# A nanobody against SecB

The target was the protein-export chaperone SecB from Staphylococcaceae.

Target sequence: MSGELKFLNYEIEELYYRNDVNQNLKNNKMTPSLECSILQNENDKLKFKIRLKIDLGDEEFKKYDFHAIACIIGDFEIREESEYNLIPNAIAMLFPYIRSLISDLTSKGNKKPIILPPININELLRNAEIDKTEN

Starting nanobody, numbered sequentially: QVQLVESGGGLVRTGGSLRLSCAASGSSFSLLQFKWYRQAPGLQREWIATITNSGRINYASSVEGRFTGSRENEETVYLYLNNLEPEDTAVYYCEVGIIETLKTYWGQGTQVTVSS

Backbone model:
């Protein structure tokens, strides 16, 4: 049943990391900010993109001693129109890549990498927006 | 299948106000994004507002400040049309999108007529 949704590639829109070398805070109970946008192709209803953005830490280093952002855009294609749970499956295919990017970004120096917990896809989708694109 | 019913249109004088509503049925397990459009005779359909599943609302610049959207619940949204002018005369349409599947459905529209 895997042939209906095809993950074509992804691109990195943003990778950002800053660390406060003067602090050594325990970064306990971290809840990342997670955003999802769905870009529907106006010229091809069989194509769409998923934009995922993760924002971790604190840009002013008040609660956390770092700030990390990863934003990626995945390209997807379906072979035929379907009633399947299209978008949740696409997110599940894309999420491991942004999880890996965050782990790599946060594993600098003597700091342990941050491994994102399992994603609640339904909660992510509650705030998602469907926009249109021409390409 | 999702069905949409728009209502609240009618005849109103310049400067008047109307409340349009859009109710979706047949979608009890889906995450829904609503959009409002309008189409005047002989013109292309114009996007007016998007109401996201979370209740966030984006407006076209042509109506910002005069029109206000709101979301009552998972399946019902409103569009408040204030300070209406004859140029606002159009059929107003609601589109609902199912976030999980990207399927979209349209209502039949509700006529708004603004007289001088």
């Amino acid at each position: 049943m895997s042939g209906e949704l095809k993950f074509l590639n992804y691109e990195i829109e943003e990778l950002y990391y800053r660390n406060d070398v003067n602090q050594n805070l325990k970064n306990n109970k971290m809840t990342p900010s997670l955003e999802c946008s769905i870009l529907q192709n106006e010229n091809d209803k069989l194509k769409f993109k998923i934009r995922l953005k993760i924002d971790l830490g604190d840009e002013e280093f008040k609660k956390y001693d770092f700030h990390a952002i990863a934003c990626i855009i995945g390209d997807f294609e379906i072979r035929e129109e379907s009633e399947y749970n299209l978008i949740p499956n696409a997110i599940a295919m894309l999420f491991p890549y942004i999880r890996s990017l965050i782990s790599d970004l946060t594993s600098k120096g003597n700091k342990k990498p941050i491994i994102l917990p399992p994603i609640n896809i339904n909660e992510l989708l509650r705030n998602a927006e469907i926009d249109k694109t021409e390409n | 299948q999702v069905q949409l019913v728009e209502s609240g249109g009618g005849l109103v004088r310049t400067g008047g106000s109307l409340r349009l509503s859009c109710a979706a049925s047949g979608s009890s397990f889906s995450l829904l994004q609503f959009k409002w459009y309008r189409q005047a005779p002989g013109l292309q359909r114009e996007w007016i507002a998007t109401i996201t599943n979370s209740g966030r609302i984006n407006y076209a610049s042509s109506v910002e400040g005069r029109f206000t959207g709101s979301r009552e619940n998972e399946e019902t949204v409103y569009l408040y049309l204030n300070n209406l002018e004859p140029e606002d005369t159009a059929v107003y349409y609601c589109e609902v999108g199912i976030i999980e599947t990207l399927k979209t459905y349209w209502g039949q529209g509700t006529q708004v007529t603004v007289s001088s």

All structures, and all calls on whether binding rose, fell or held, were computed rather than measured.

## CDR1 and CDR3 around target Ile130

In Q33S+K35D, the original Gln33 had packed against target Ile130 and hydrogen-bonded to its backbone, while Lys35 only grazed it. The pair was flagged as probably far looser than the parent sequence. No reliable pose emerged; serine may have been too short to replace glutamine.

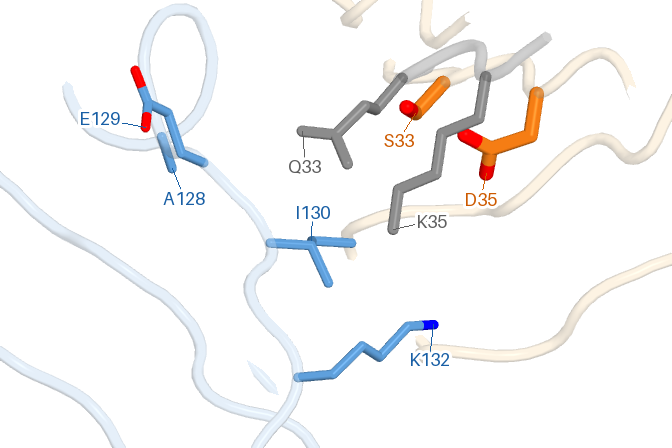
Q33S+K35D near target Ile130 and Lys132, with old side chains gray, new ones orange and target residues blue. Dashes in these pictures mark polar contacts in a single prediction; a bond that most other predictions lack is treated as absent in the text.

L31Q+G97T replaced a leucine resting on target Leu125 and Arg126 and a glycine with no stable contact. On a quick pass, it seemed to help predicted binding and became the parent sequence. Gln31 kept Leu125 and hydrogen-bonded to the Arg126 backbone, while Thr97 reached target Ile130. Either addition could have helped.

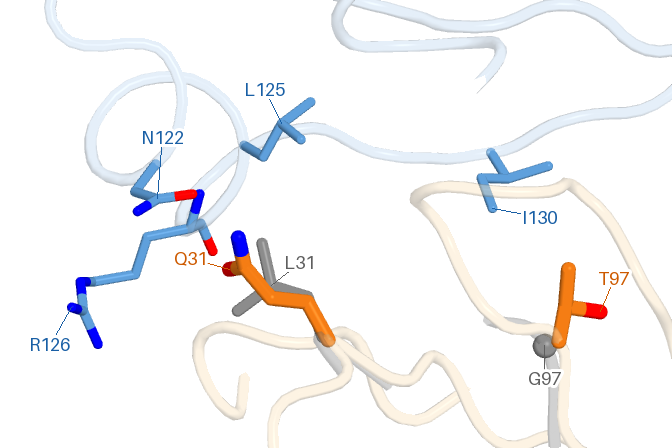
L31Q+G97T with target Leu125, Arg126 and Ile130.

Q31F+I99L changed that glutamine and an isoleucine lying against target Leu125 and Ile130. The computed verdict was a badly impaired binder. No placement was trustworthy, leaving both the lost hydrogen bond and leucine's different branching as suspects.

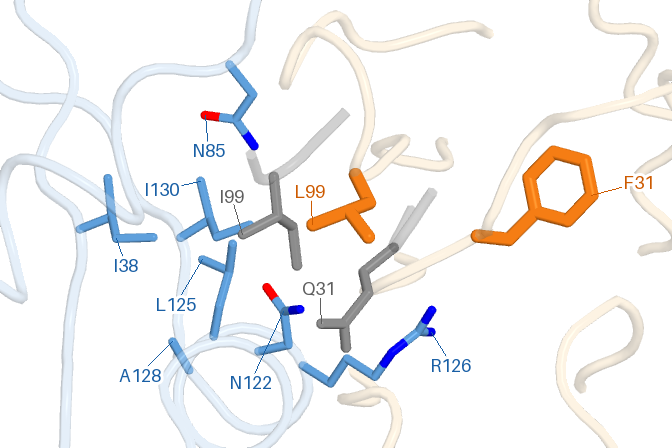
Q31F+I99L with target Leu125, Arg126 and Ile130.

## CDR2 and the edges of CDR3

Before S54I+K103R+Y105F, Ser54 had touched target Asn127 and bonded backbone to backbone with Arg126, Lys103 had met target Ser82, and Tyr105 had no steady partner. The variant was flagged as probably looser. Arg103 formed a salt bridge with target Glu83, but Ile54 lacked the backbone bond and binder Ile99 left Leu125, losses that may have outweighed the gain.

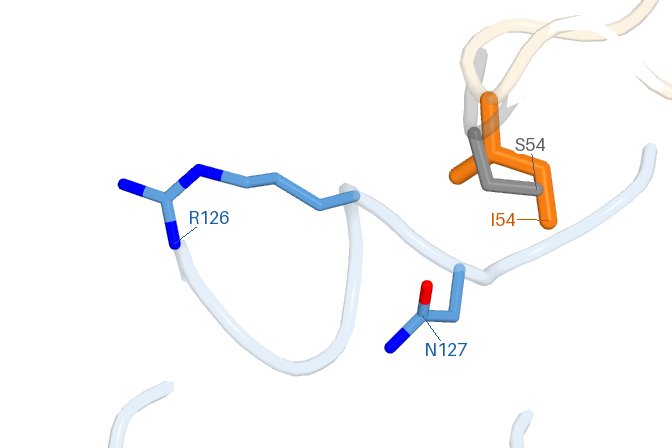
S54I beside target Arg126 and Asn127.

R56K+T97E+L102F altered Arg56, salt-bridged to target Glu129; Thr97, on target Ile130; and Leu102, nestled among target Ile38, Gln40, Phe48, Ile87 and Ile130. It appeared to hurt predicted binding severely. The pose was uncertain, though both a charge and a bulky ring plausibly fitted this largely hydrophobic surface poorly.

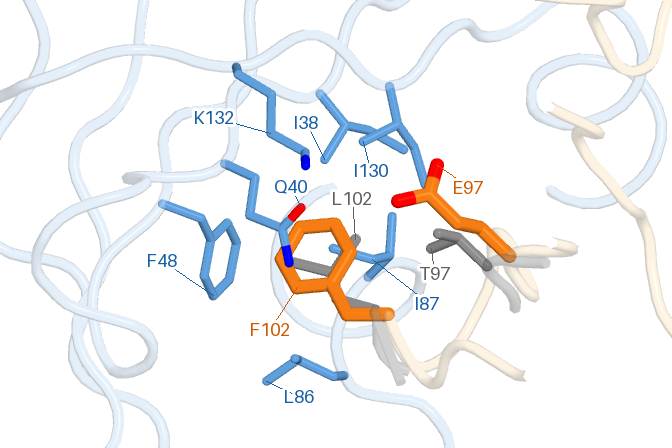
T97E+L102F with target Ile38, Phe48, Ile87 and Ile130.

S54Q+E100Y+T101V changed Ser54 again, along with Thr101, which brushed the target's Tyr84 loop, and Glu100, which lay on target Pro88 and made backbone bonds with Leu86 and Ile87. The prediction was a greatly impaired binder. With no dependable pose, the cause stayed unclear.

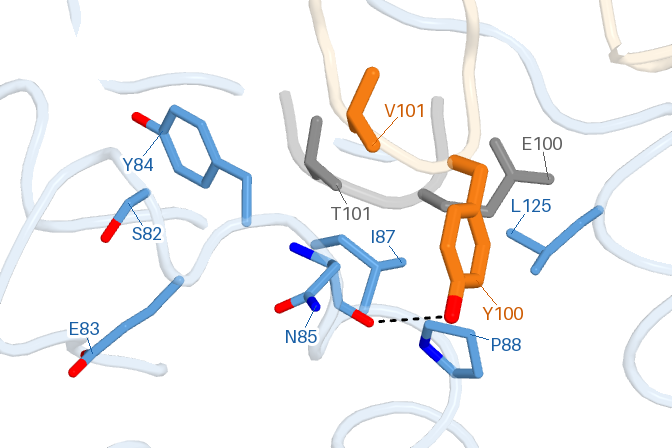
E100Y+T101V near target Tyr84, Ile87 and Pro88.

Q31F+N53R replaced two side chains that hydrogen-bonded to the target's Arg126 backbone. It was flagged as probably much looser, and no credible complex formed. Losing both bonds, or placing an arginine beside Arg126, may have been responsible.

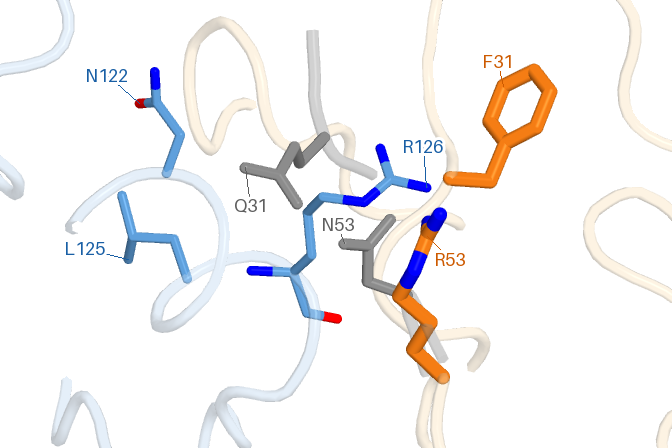
Q31F+N53R with target Asn122, Leu125 and Arg126.

N58K changed an asparagine with no lasting target contact. It seemed to help modelled binding and was carried forward. Lys58 formed a salt bridge with target Glu129, probably because its long, positive side chain could reach the carboxylate.

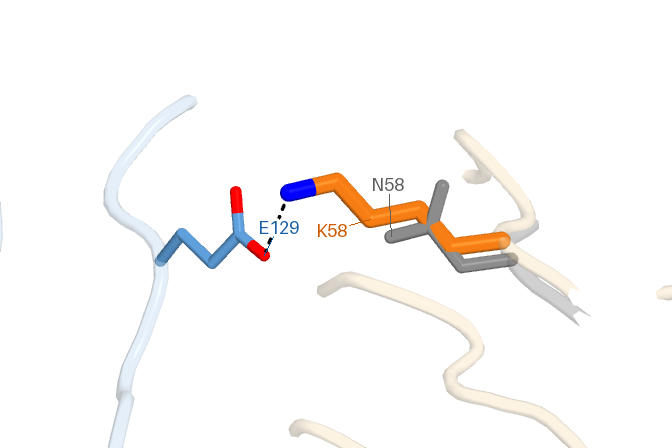
N58K beside target Glu129.

I99R+L102F+K103D replaced the hydrophobic contacts Ile99 and Leu102, plus Lys103, now just skimming target Glu81 and Ser82. The computed verdict was a severely impaired binder. The pose shifted: Arg99 still met target Leu125 and Ile130, but Phe102 lost Phe48, Asp103 had no steady partner, and binder Gln31 lost its hold. New contacts elsewhere apparently did not compensate.

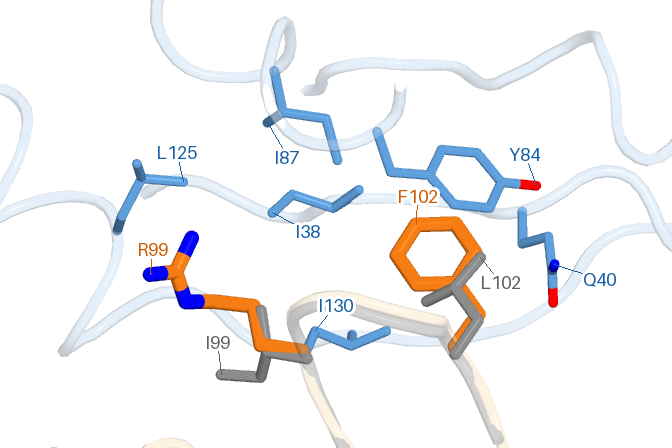
I99R+L102F with target Ile38, Tyr84, Leu125 and Ile130, the old binder laid onto the new pose.

Q31D+K58N+E100Y changed Gln31 on target Leu125 and Arg126, Lys58 on Glu129, and Glu100 on Leu86 to Pro88. It was flagged as probably looser. Tyr100 kept the backbone bonds and added target Leu125 and Asn122, but Asp31 disengaged, Asn58 made only a hydrogen bond to Glu129, and binder Asn53 lost its bond to Arg126. Those losses likely dominated.

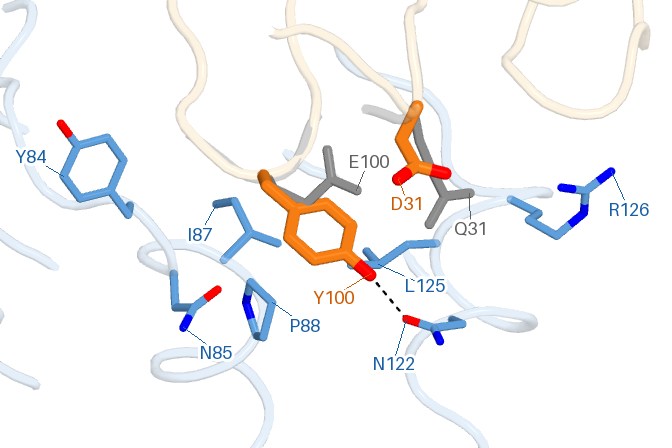
Q31D+E100Y with target Pro88, Asn122, Leu125 and Arg126.

N53D+E95D+I99L altered Asn53 on target Arg126, Glu95 in a salt bridge with target Lys132, and Ile99 on Leu125 and Ile130. Predicted binding seemed to suffer greatly, and no pose was convincing. Asp53 could not donate asparagine's side-chain hydrogen bond, and Asp95 may have fallen short of the lysine.

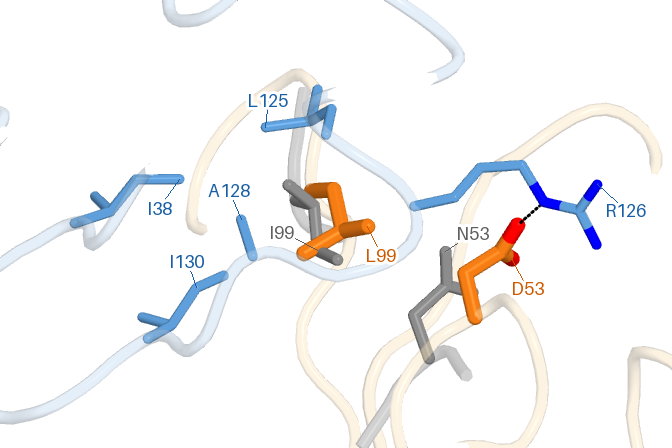
N53D+I99L near target Leu125, Arg126 and Ile130.

N53L alone replaced the asparagine that packed against target Arg126 and bonded to its backbone. The modelled result was a badly impaired binder. Leu53 still touched Arg126 but lacked the bond, and binder Gln31, Thr52 and Ser54 lost packing contacts. The amide therefore probably steadied this whole region.

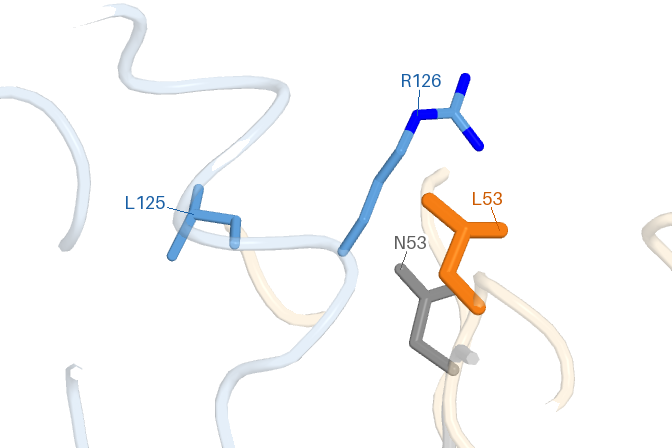
N53L with target Leu125 and Arg126.

## The target's Tyr84 loop and hydrophobic patch

Before S28T+K35N+T101M, Ser28 had no stable contact, Lys35 grazed target Ile130 and Lys132, and Thr101 rested on target Tyr84. The variant was flagged as probably tighter and became the parent sequence. Met101 spanned target Ser82 and Tyr84, and binder Phe29 also met Tyr84, although Gln31 lost its Arg126 bond. Thr28 and Asn35 made no steady contacts. Fuller packing on Tyr84 may have helped, as may removing a positive charge near Lys132.

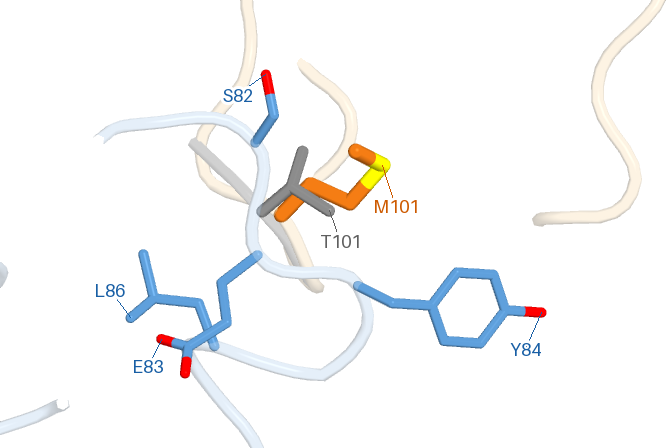
T101M with target Ser82 and Tyr84.

F29Y+L102M changed Phe29 on target Tyr84 and Leu102 in the hydrophobic patch. It seemed to hurt predicted binding. Tyr29 made only glancing contact, and Met102 gained target Leu86 but lost Ile38 and Ile130, suggesting poorer packing at either site or both.

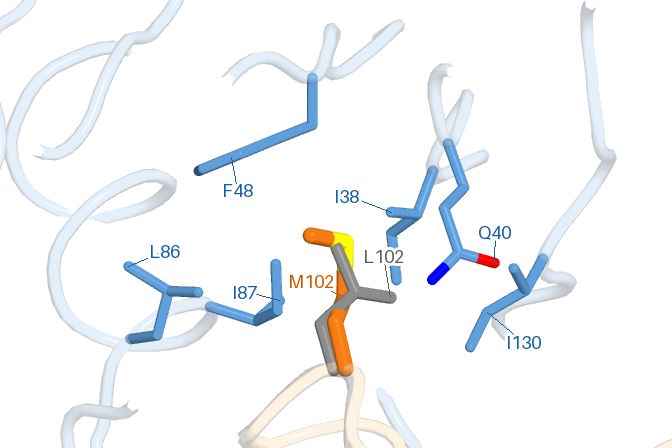
L102M with target Ile38, Phe48, Ile87 and Ile130.

T52V+E95N+L102Y replaced Thr52 on target Glu129, Glu95 paired with target Lys132, and Leu102 again. The computed verdict was a greatly impaired binder. Val52 kept its contact, but Asn95 lost the salt bridge, Tyr102 lost target Ile130, and binder Asn53 and Ser54 packed less. The missing charge and oversized ring were both plausible causes.

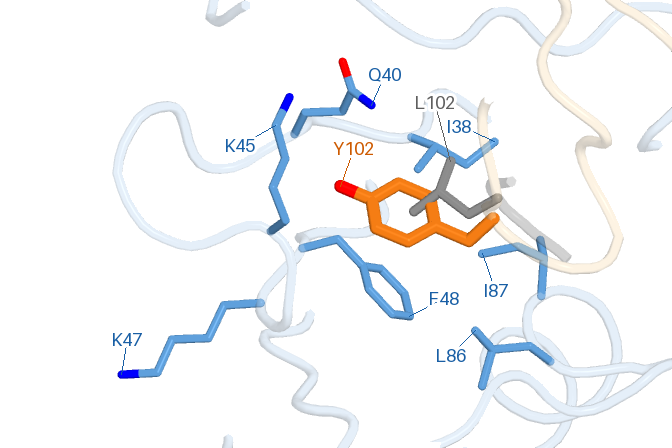
L102Y with target Ile38, Gln40, Phe48 and Ile87.

L102D alone replaced the leucine contacting target Ile38, Gln40, Phe48, Ile87 and Ile130. It was flagged as probably far looser. The binder adopted a different pose, with Asp102 against target Asn85, likely because burying a carboxylate in the patch was too costly.

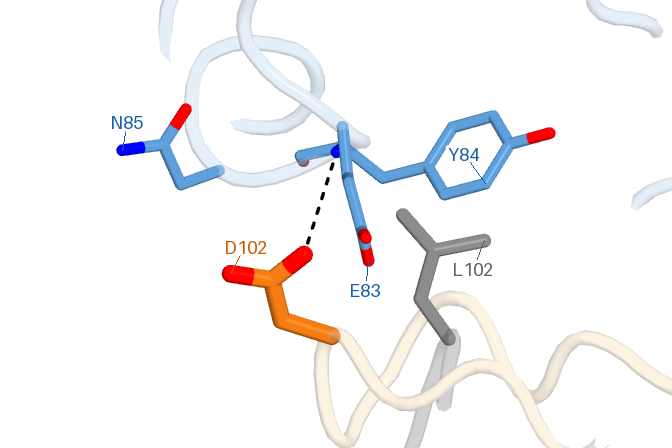
L102D near target Glu83, Tyr84 and Asn85, the old binder laid onto the new pose.

I99V shortened the isoleucine on target Ile130. It appeared to hurt modelled binding. Val99 kept that contact, while binder Gln31 regained its bond to the target's Arg126 backbone and Asn53 lost one to Leu125. These contacts did not clearly explain the drop, though valine may have filled the space less well.

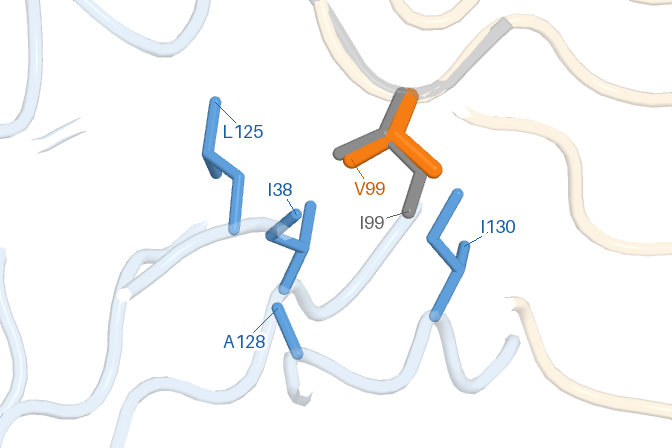
I99V with target Ile38, Leu125 and Ile130.

## What SecB wants from a binder

The best design carried S28T+L31Q+K35N+N58K+G97T+T101M. It was predicted to bind far better than the start, with a confidently modelled interface.

Final sequence: QVQLVESGGGLVRTGGSLRLSCAASGSTFSQLQFNWYRQAPGLQREWIATITNSGRIKYASSVEGRFTGSRENEETVYLYLNNLEPEDTAVYYCEVTIIEMLKTYWGQGTQVTVSS

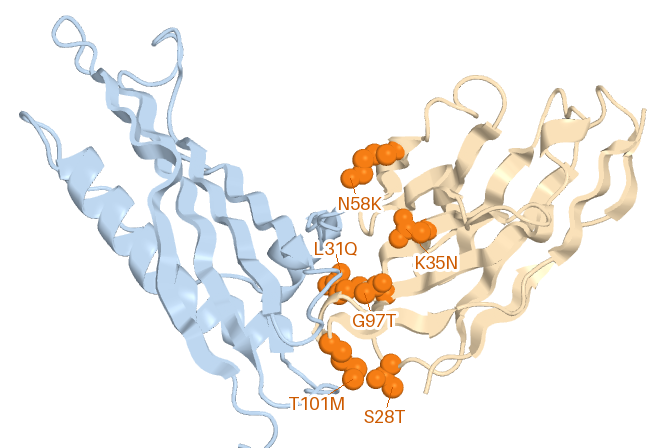
The final complex, with the target pale blue, the binder pale orange and side chains differing from the start as orange spheres.

The predictions favored aliphatic side chains on the target's hydrophobic surface: binder Leu102 among Ile38, Phe48, Ile87 and Ile130, and binder Ile99 on Ile130, accompanied by Thr97. Binder Phe29 and Met101 covered target Tyr84.

Around this core, they favored amides that could bond to the target's backbone: binder Asn53 at Leu125 and Arg126, Gln31 at Asn122 in the final model, and Gln33 at Ile130. Binder Ser54 and Glu100 added backbone-to-backbone bonds. Complementary charges completed the interface, with binder Arg56 and Lys58 on target Glu129, Lys58 also on Asp131, and binder Glu95 on target Lys132.

Single substitutions supported lysine at binder position 58 and argued against aspartate at 102, leucine at 53 and valine at 99. Less directly, combined substitutions disfavored aromatics at 31 or 102, leucine at 99, and shortening or neutralizing Glu95.